Recognition of a UspA family protein by a designed nanobody

The target was a nucleotide-binding universal stress protein of the UspA family, from Actinomycetes.

Target sequence: MPAGPFHRILVGWDASPAAHTALVTALSLADGQGTVIARAVLTPPEHAETRGEQRRDMEAQRDWLEDQFTRSVHTAPTRGAHVRLEWGEHTDVPDDLRTCATDHGCDLVVVGRHGEDSRLRIAGLGPVARAMVQDTDLPVLLVSATATR

Starting nanobody sequence: DVQLVESGGGLVQPGGSLRLSCAASGFDSRIRRSGWFRQAPGKEREFIGAIITRTGTTYYADSEQGRFTISRDNSKNTLYLQMNSLRPEDTAVYYCAKTNIVPLGVILPEDVDYWGQGTLVTVSS

Structure prediction before any mutation:
């Protein structure tokens, strides 16, 4: 039975095509008793007019991210790994991801080269990917979107 | 901040039924799962089943044989566990649990964000 080399993997989760690839890749790299943690970092919208609007926007984002996470995990075998989605609320996405990885004792971080914002795909690395490569002491695996269907 | 209070436990004869309630006070919009665990003497807390907050869909541990049903009443912020055809091995402290983590499958005890104090169910003739 092939076991992956990593015991605890953090996946940056924004439901972009690259993030879907990152999650599937992490599932293939986790050992059979390992853990894969998808971490979705939510940033409060700057232009929300009320706290009620801000909360409703965040709840809608959580619902969508959960739905996409569930669909994505069902496309690949987990091979015995424990898999879950967690939430962060932070304006500094790379810092949230690094802190989460440290707190959980992760040995690998997997993120997409680009996030959901399509404007960043033209400029090479997205801002989250760049910051993770620059400042993370753990192995960082960058993935591109790879449609297989 | 959320607090959970279970009620409805007690002594019941084998074959009987019991309905547990979990009243929640406070609010946390991040909660993604609510469910029930039990802990028999000398054993670890065991997942029974949960309800998915967004959809209201229920699911149960593979070991469950269809005797237990989870439901909720959102207007009362209350979660229920209906237990039928009770057996002596169902004797345990039953705990209500809520989490903002989205697990694939069962909820592990370490993933729970809020626990109730528990209610004792004793099944004995």
């Amino acid at each position: 039975m092939p076991a992956g080399p990593f015991h605890r993997i953090l996946v940056g989760w924004d439901a972009s095509p690259a993030a879907h690839t990152a999650l599937v890749t992490a599932l293939s790299l986790a050992d059979g008793q390992g853990t894969v943690i998808a971490r979705a970092v939510l940033t409060p919208p700057e232009h929300a007019e009320t706290r009620g609007e801000q909360r409703r926007d965040m709840e809608a984002q959580r619902d969508w991210l959960e739905d996409q996470f569930t669909r994505s995990v069902h496309t690949a075998p987990t091979r015995g790994a424990h898999v879950r989605l967690e939430w962060g609320e932070h304006t500094d996405v790379p810092d949230d991801l690094r802190t989460c990885a440290t707190d959980h004792g992760c040995d690998l971080v997997v993120v997409g080269r680009h996030g959901e914002d399509s404007r960043l795909r033209i400029a090479g690395l997205g801002p989250v990917a760049r910051a993770m490569v620059q400042d993370t002491d753990l192995p960082v695996l960058l993935v591109s979107a790879t449609a297989t269907r | 901040d959320v607090q959970l209070v279970e009620s409805g436990g007690g002594l019941v004869q084998p074959g009987g039924s019991l309905r547990l309630s979990c009243a929640a006070s406070g609010f946390d919009s991040r909660i993604r799962r609510s469910g029930w665990f039990r802990q028999a003497p000398g054993k670890e807390r065991e997942f029974i089943g949960a309800i998915i907050t967004r959809t209201g869909t229920t699911y149960y541990a593979d070991s469950e044989q269809g005797r237990f049903t989870i439901s909720r009443d959102n207007s009362k912020n209350t979660l229920y566990l209906q237990m039928n055809s009770l057996r002596p091995e169902d004797t345990a402290v039953y705990y209500c649990a809520k989490t903002n983590i989205v697990p694939l499958g069962v909820i592990l005890p370490e993933d729970v964000d809020y626990w109730g104090q528990g209610t004792l169910v004793t099944v004995s003739s």

All structures and binding changes described here were predicted by computation, and none was observed in an experiment. Residues are numbered sequentially along each chain, not by an antibody convention.

The starting design straddled a helix and a neighbouring strand of the target. On the helix, binder S29 hydrogen-bonded to target E59, and binder R30 lay against target R62. Binder R32, R33 and R54 formed salt bridges with an acidic patch comprising target D63, E66 and D67. CDR3 followed the strand, with binder N100, V102 and L104 making backbone hydrogen bonds to target W87, L85 and V83, respectively. Each mutation was made on the best design so far, called the baseline, and judged against it.

1. I52N, in CDR2, was predicted to be neutral. Isoleucine and asparagine both only grazed target E66, so the change in polarity probably had little to act on. A salt bridge appeared between binder R54 and target D63 without evident benefit, and the starting design remained the baseline.

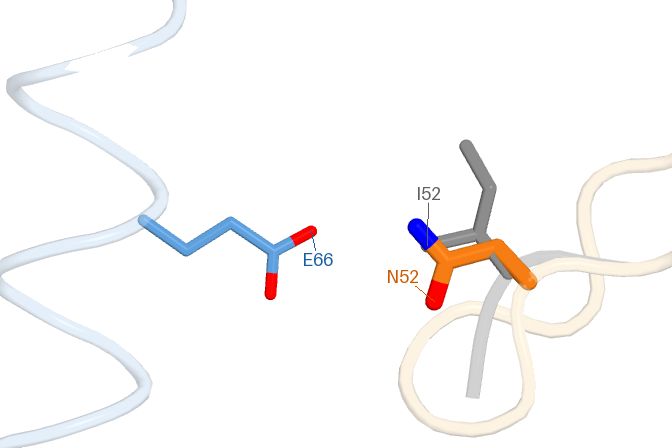
Binder mutation I52N near target E66, with the old side chain in gray, the new one in orange and the target in blue. Here and below, any dashes link polar atoms that lie close in one sampled model; only those that persist from model to model count as bonds in the text.

2. R30N, in CDR1, gave a predicted loss and was not kept. The arginine had rested against target R62, whereas the shorter asparagine hydrogen-bonded to it. Separating like charges might seem helpful, but the arginine's packing, or its charge near an acidic surface, was apparently worth more than the new bond.

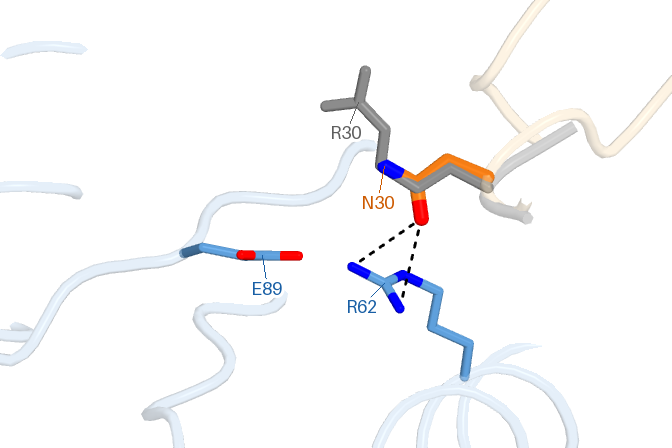
Binder mutation R30N with target R62 and E89.

3. R30N combined with V106I, in CDR3, was predicted to be deleterious. Binder N30 again exchanged packing against target R62 for a hydrogen bond, while I106 just reached target H82. That marginal contact did not appear to compensate, and the baseline stood.

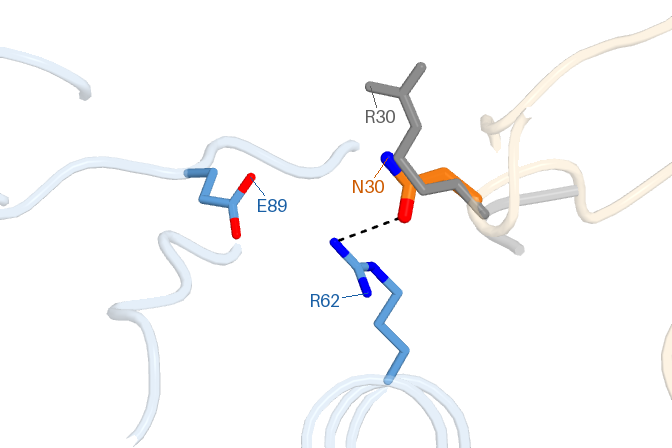
The R30N mutation of this design, beside target R62 and E89.

4. V106I alone left the modelled interface about as good as before. The valine had no persistent partner, and the larger isoleucine merely brushed target H82, while binder R30 sat close to the like charge of target R62. The mutation was dropped, and its neutrality pointed to R30N as the source of the loss in design 3.

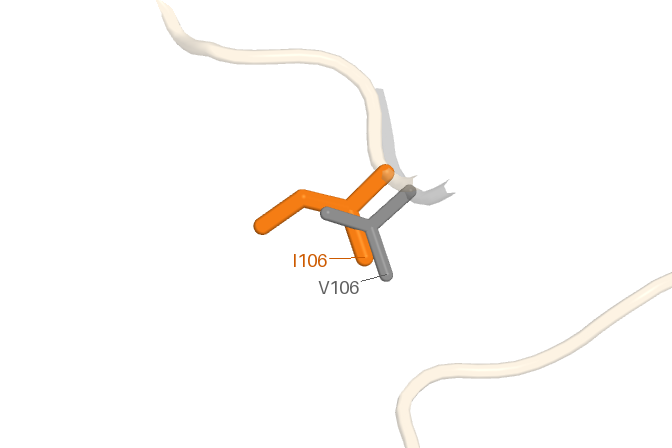
Binder mutation V106I, with no target residue near enough to be drawn.

5. V102Y, in CDR3, produced a large predicted loss and was discarded. The valine had fitted against target E66, F69 and L85 while its backbone paired with that of L85. With tyrosine, the nanobody could not be placed reliably. The likely reason was that an aromatic ring needed more room than this site between helix and strand allowed.

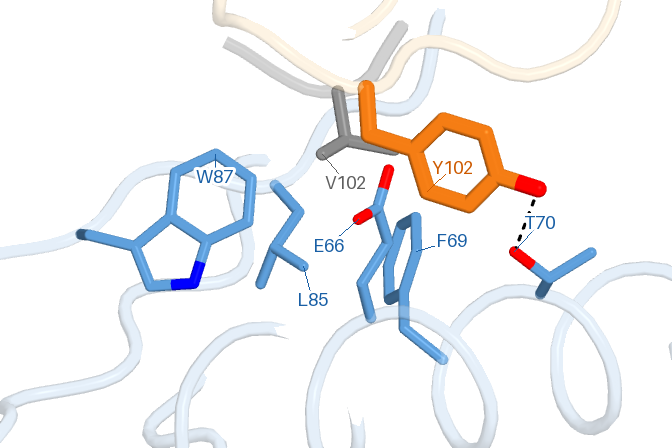
Binder mutation V102Y among target E66, F69, T70, L85 and W87.

6. With L104V, in CDR3, the modelled interface improved. Valine preserved the leucine's contacts with target V73 and V83, including the backbone hydrogen bond to V83, and added packing against target F69. The shorter, beta-branched side chain may have settled more easily on this hydrophobic patch. This design became the baseline.

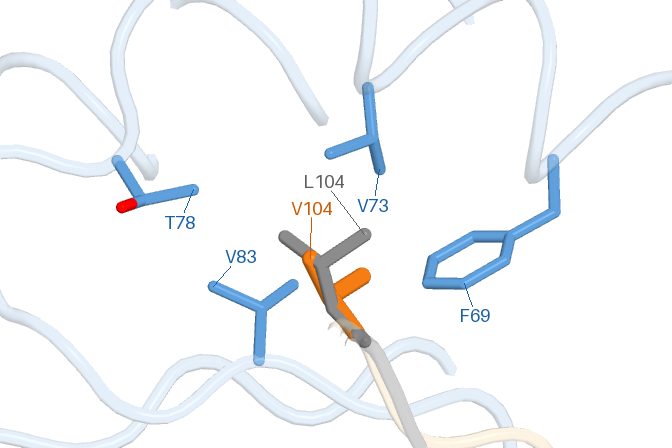
Binder mutation L104V with target F69, V73, T78 and V83.

7. S29R and R30N together, both in CDR1, brought no appreciable predicted change and were not retained. Binder R29 replaced the serine's hydrogen bond to target E59 with a salt bridge, but also lay against the like-charged target R55. Binder N30 both hydrogen-bonded to and packed against target R62, while binder D111 lost its packing against target R84. The new arginine may have offset the cost of R30N, although S29R was not examined alone.

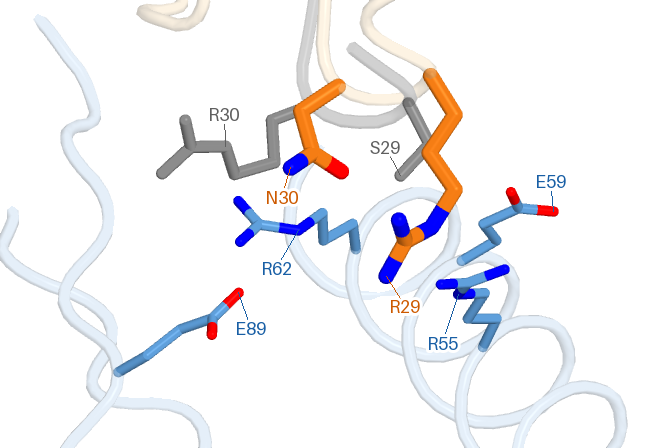
Binder mutations S29R and R30N with target R55, E59, R62 and E89.

8. V102E was predicted to be strongly deleterious, and valine stayed. No dependable arrangement of the complex emerged to compare with the valine's contacts. Glutamate would presumably have placed a poorly solvated charge against hydrophobic target F69 and L85, close to the negative charge of target E66.

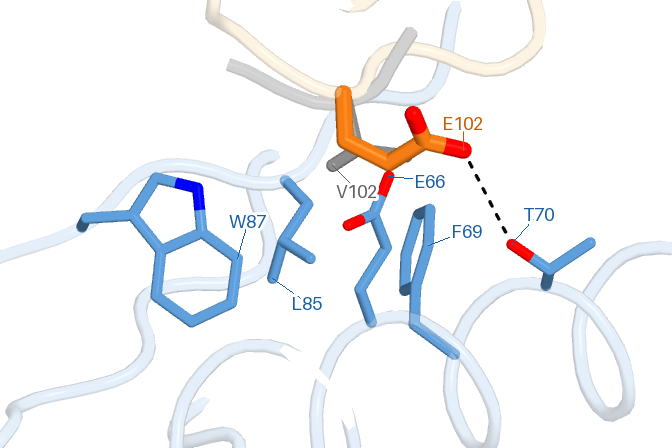
Binder mutation V102E among target E66, F69, T70, L85 and W87.

9. D111S, in CDR3, led to a predicted loss and was set aside. In the baseline, the aspartate hydrogen-bonded to target H82 and formed a closely packed salt bridge with target R84. Serine scarcely reached R84. Binder E110 gained salt bridges to target R8 and R84, but these apparently could not replace what the aspartate had supplied.

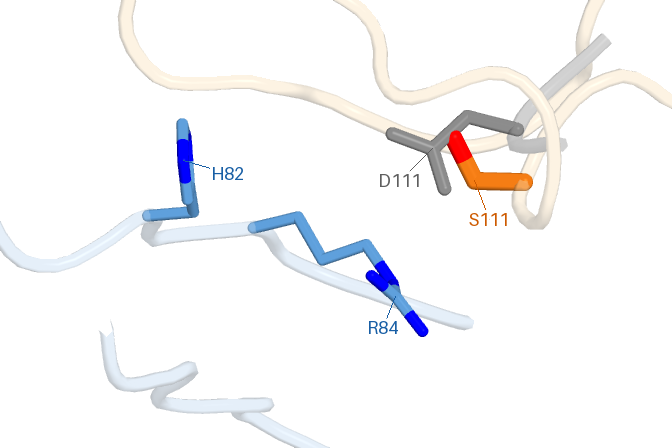
Binder mutation D111S beside target H82 and R84.

10. With V102R, the modelled interface deteriorated sharply, leaving the baseline unchanged. The valine's fit against target E66, F69 and L85 gave way to a complex too uncertain to interpret. Arginine might in principle have paired with E66, but its result, alongside those for tyrosine and glutamate, suggested a site suited to a small, nonpolar side chain.

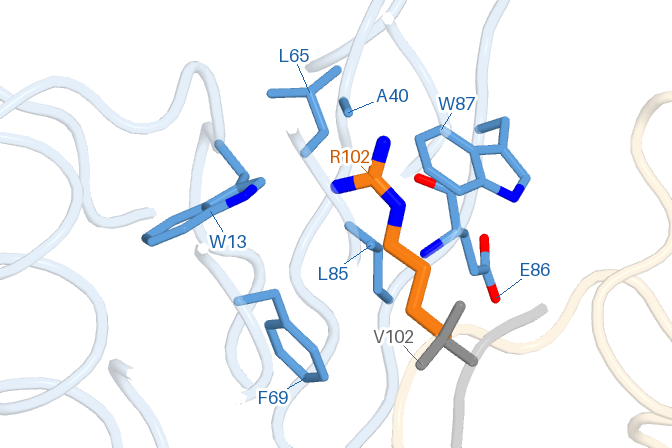
Binder mutation V102R laid onto the earlier design's pose, with target W13, A40, L65, F69, L85, E86 and W87.

11. S29K was neutral in the prediction and was not adopted. Lysine stayed against target E59 but lacked the serine's hydrogen bond, and binder R32 gained a salt bridge to E59. As in design 7, a positive charge at this position offered no net advantage despite its acidic neighbour.

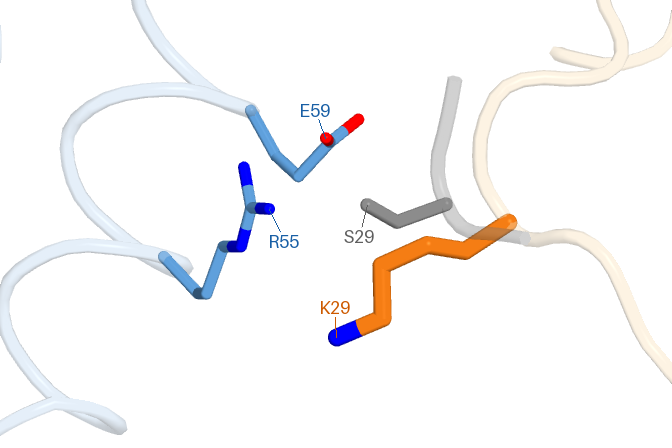
Binder mutation S29K with target R55 and E59.

12. R54H, in CDR2, yielded a predicted gain. In the current baseline, the arginine only packed against target D63, without the salt bridge to D67 seen at the start. Histidine lay against target D63, E66 and D67 and hydrogen-bonded to D67, suggesting that a compact polar ring fitted the helix better. Elsewhere, binder R30 and R32 no longer held their charges close to target R62, and binder D111 lost packing against target R84. R54H joined L104V in the baseline.

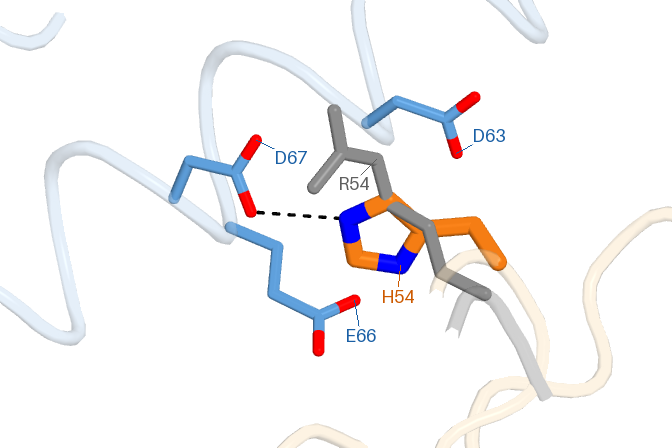
Binder mutation R54H with target D63, E66 and D67.

13. R32W, in CDR1, caused a large predicted loss and was rejected. Tryptophan maintained the arginine's packing against target R62 and W87 but could not form its salt bridges to target D63 and E66. Binder H54 also shifted its hydrogen bond from target D67 to D63 and lost contact with E66, while binder S29 lost packing against target E59. Packing alone seemed unable to replace the charge at position 32.

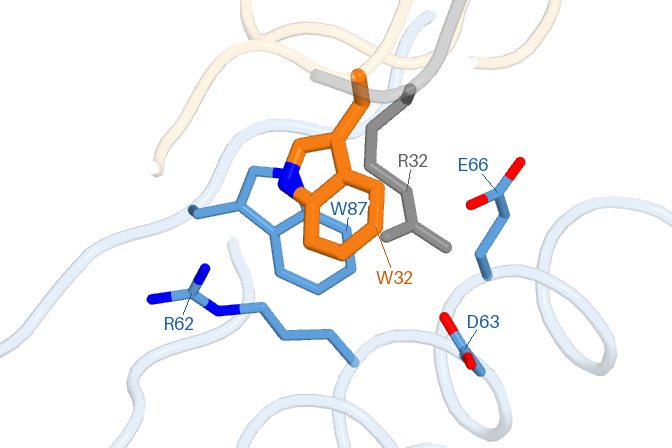
Binder mutation R32W among target R62, D63, E66 and W87.

14. R32Y was predicted to be severely deleterious, so arginine remained. The design had no trustworthy placement on the target from which to read new contacts. Like tryptophan, tyrosine lacked a positive charge, which supported the inference that pairing with target D63 and E66 was central to this position.

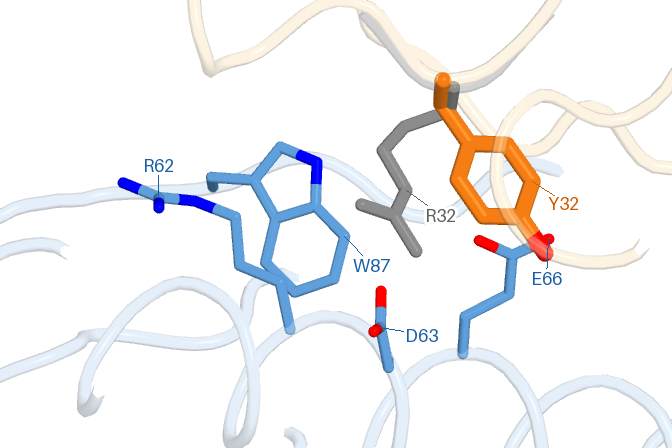
Binder mutation R32Y laid onto the earlier design's pose, with target R62, D63, E66 and W87.

15. V104H made little predicted difference and was not carried forward. Histidine retained the contacts with target V73 and V83 and the backbone hydrogen bond, but lost target F69. Binder D111 regained packing against target R84. The site thus seemed to tolerate a ring, and contact with F69 could not by itself explain the outcomes at this position.

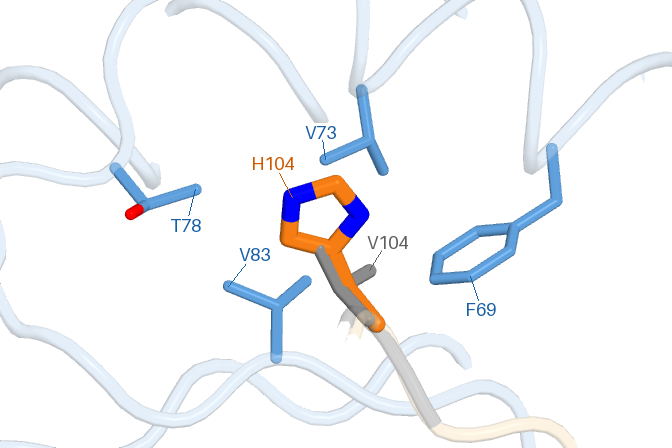
Binder mutation V104H with target F69, V73, T78 and V83.

16. D28S, in CDR1, together with V104Y was predicted to be beneficial, and both entered the baseline. Neither residue at position 28 made lasting contact with the target. Binder Y104 kept all the valine's interactions, extended to target T70 and T78, and hydrogen-bonded to target H74. Binder R30 gained a salt bridge to target E89 while nearing the like charge of R62, and binder I101 packed against target E86. Tyrosine was the more plausible contributor, but this design did not separate the mutations.

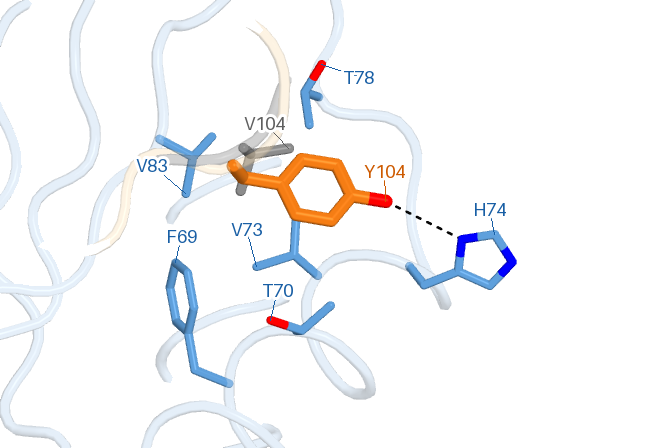
Binder mutation V104Y with target F69, T70, V73, H74, T78 and V83.

17. Y104L, which restored the starting residue, resulted in a predicted loss and was not kept. Leucine still touched target F69, V73 and V83, but gave up T70, T78 and the hydrogen bonds to H74 and the V83 backbone. Binder E110 lost its salt bridge to target R84, and binder D111 moved its packing from target H82 to R84. Because S28 was unchanged, the comparison supported a contribution from tyrosine itself.

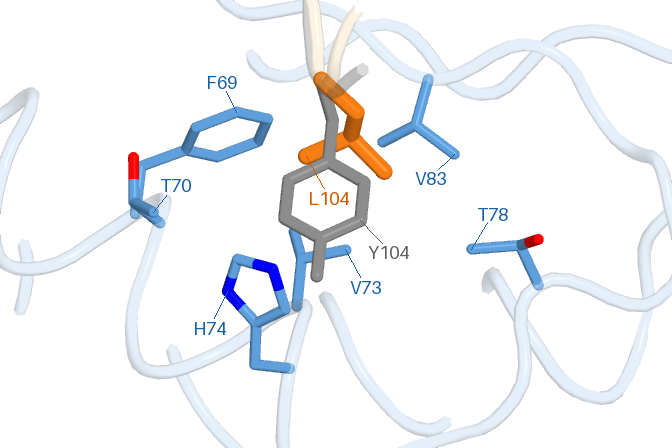
Binder mutation Y104L with target F69, T70, V73, H74, T78 and V83.

18. Under Y104A, the modelled interface deteriorated, and tyrosine was retained. Alanine held the backbone hydrogen bond and the contacts with target V73 and V83, but did not reach F69, T70, H74 or T78. Binder R30 also lost packing against target R62, and binder E110 its salt bridge to target R84. Backbone pairing and a methyl group apparently could not match the tyrosine's broad coverage.

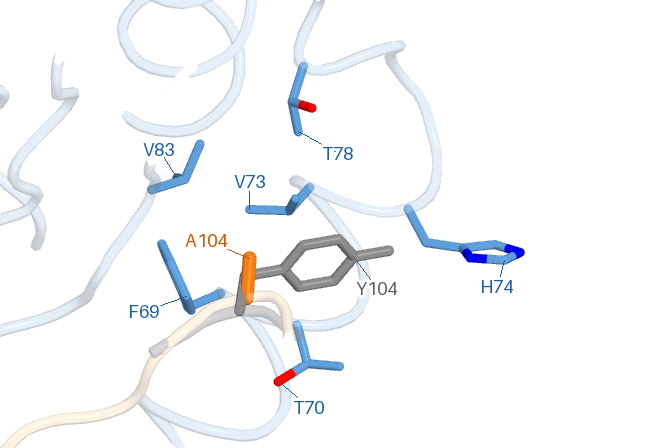
Binder mutation Y104A with target F69, T70, V73, H74, T78 and V83.

The best design overall was design 16, which differed from the start by D28S, R54H and L104Y. Its interface was modelled with confidence and represented a large predicted gain over the starting design.

Final nanobody sequence: DVQLVESGGGLVQPGGSLRLSCAASGFSSRIRRSGWFRQAPGKEREFIGAIITHTGTTYYADSEQGRFTISRDNSKNTLYLQMNSLRPEDTAVYYCAKTNIVPYGVILPEDVDYWGQGTLVTVSS

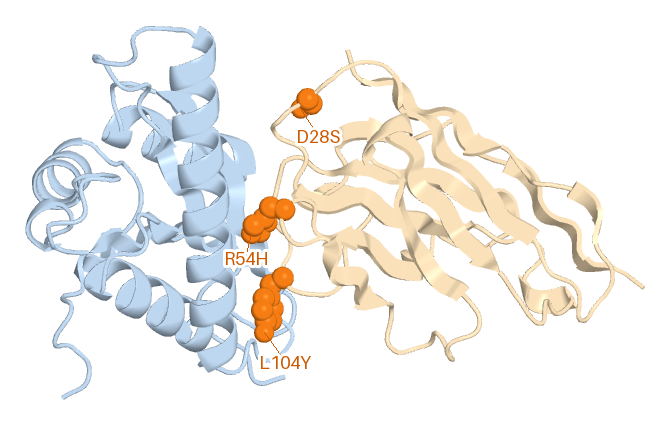
The final complex, with the target in pale blue, the binder in pale orange and the side chains that differ from the start as orange spheres.

Overall, the predictions favored a binder that paired its CDR3 backbone with the target strand and covered the hydrophobic surface beside it. Binder position 102 called for a small, nonpolar side chain, with valine far ahead of the aromatic and charged replacements tried. Position 104 had more room and did best with tyrosine, which spanned the patch around target F69, V73 and V83 and hydrogen-bonded to H74.

Around this core, the predictions favored arginine at binder position 32 against target D63 and E66, a compact histidine at 54 near target D67, and aspartate at 111 facing target H82 and R84. Arginine was preferable to asparagine at position 30 when changed alone. Binder R33, N100 and I101 also contacted the target but were never varied, and the substitutions tried at 29, 52 and 106 offered no predicted gain. The changes to avoid were bulk or charge at 102, aromatic replacement of R32, removal of the D111 carboxylate, and trimming Y104 to an aliphatic side chain.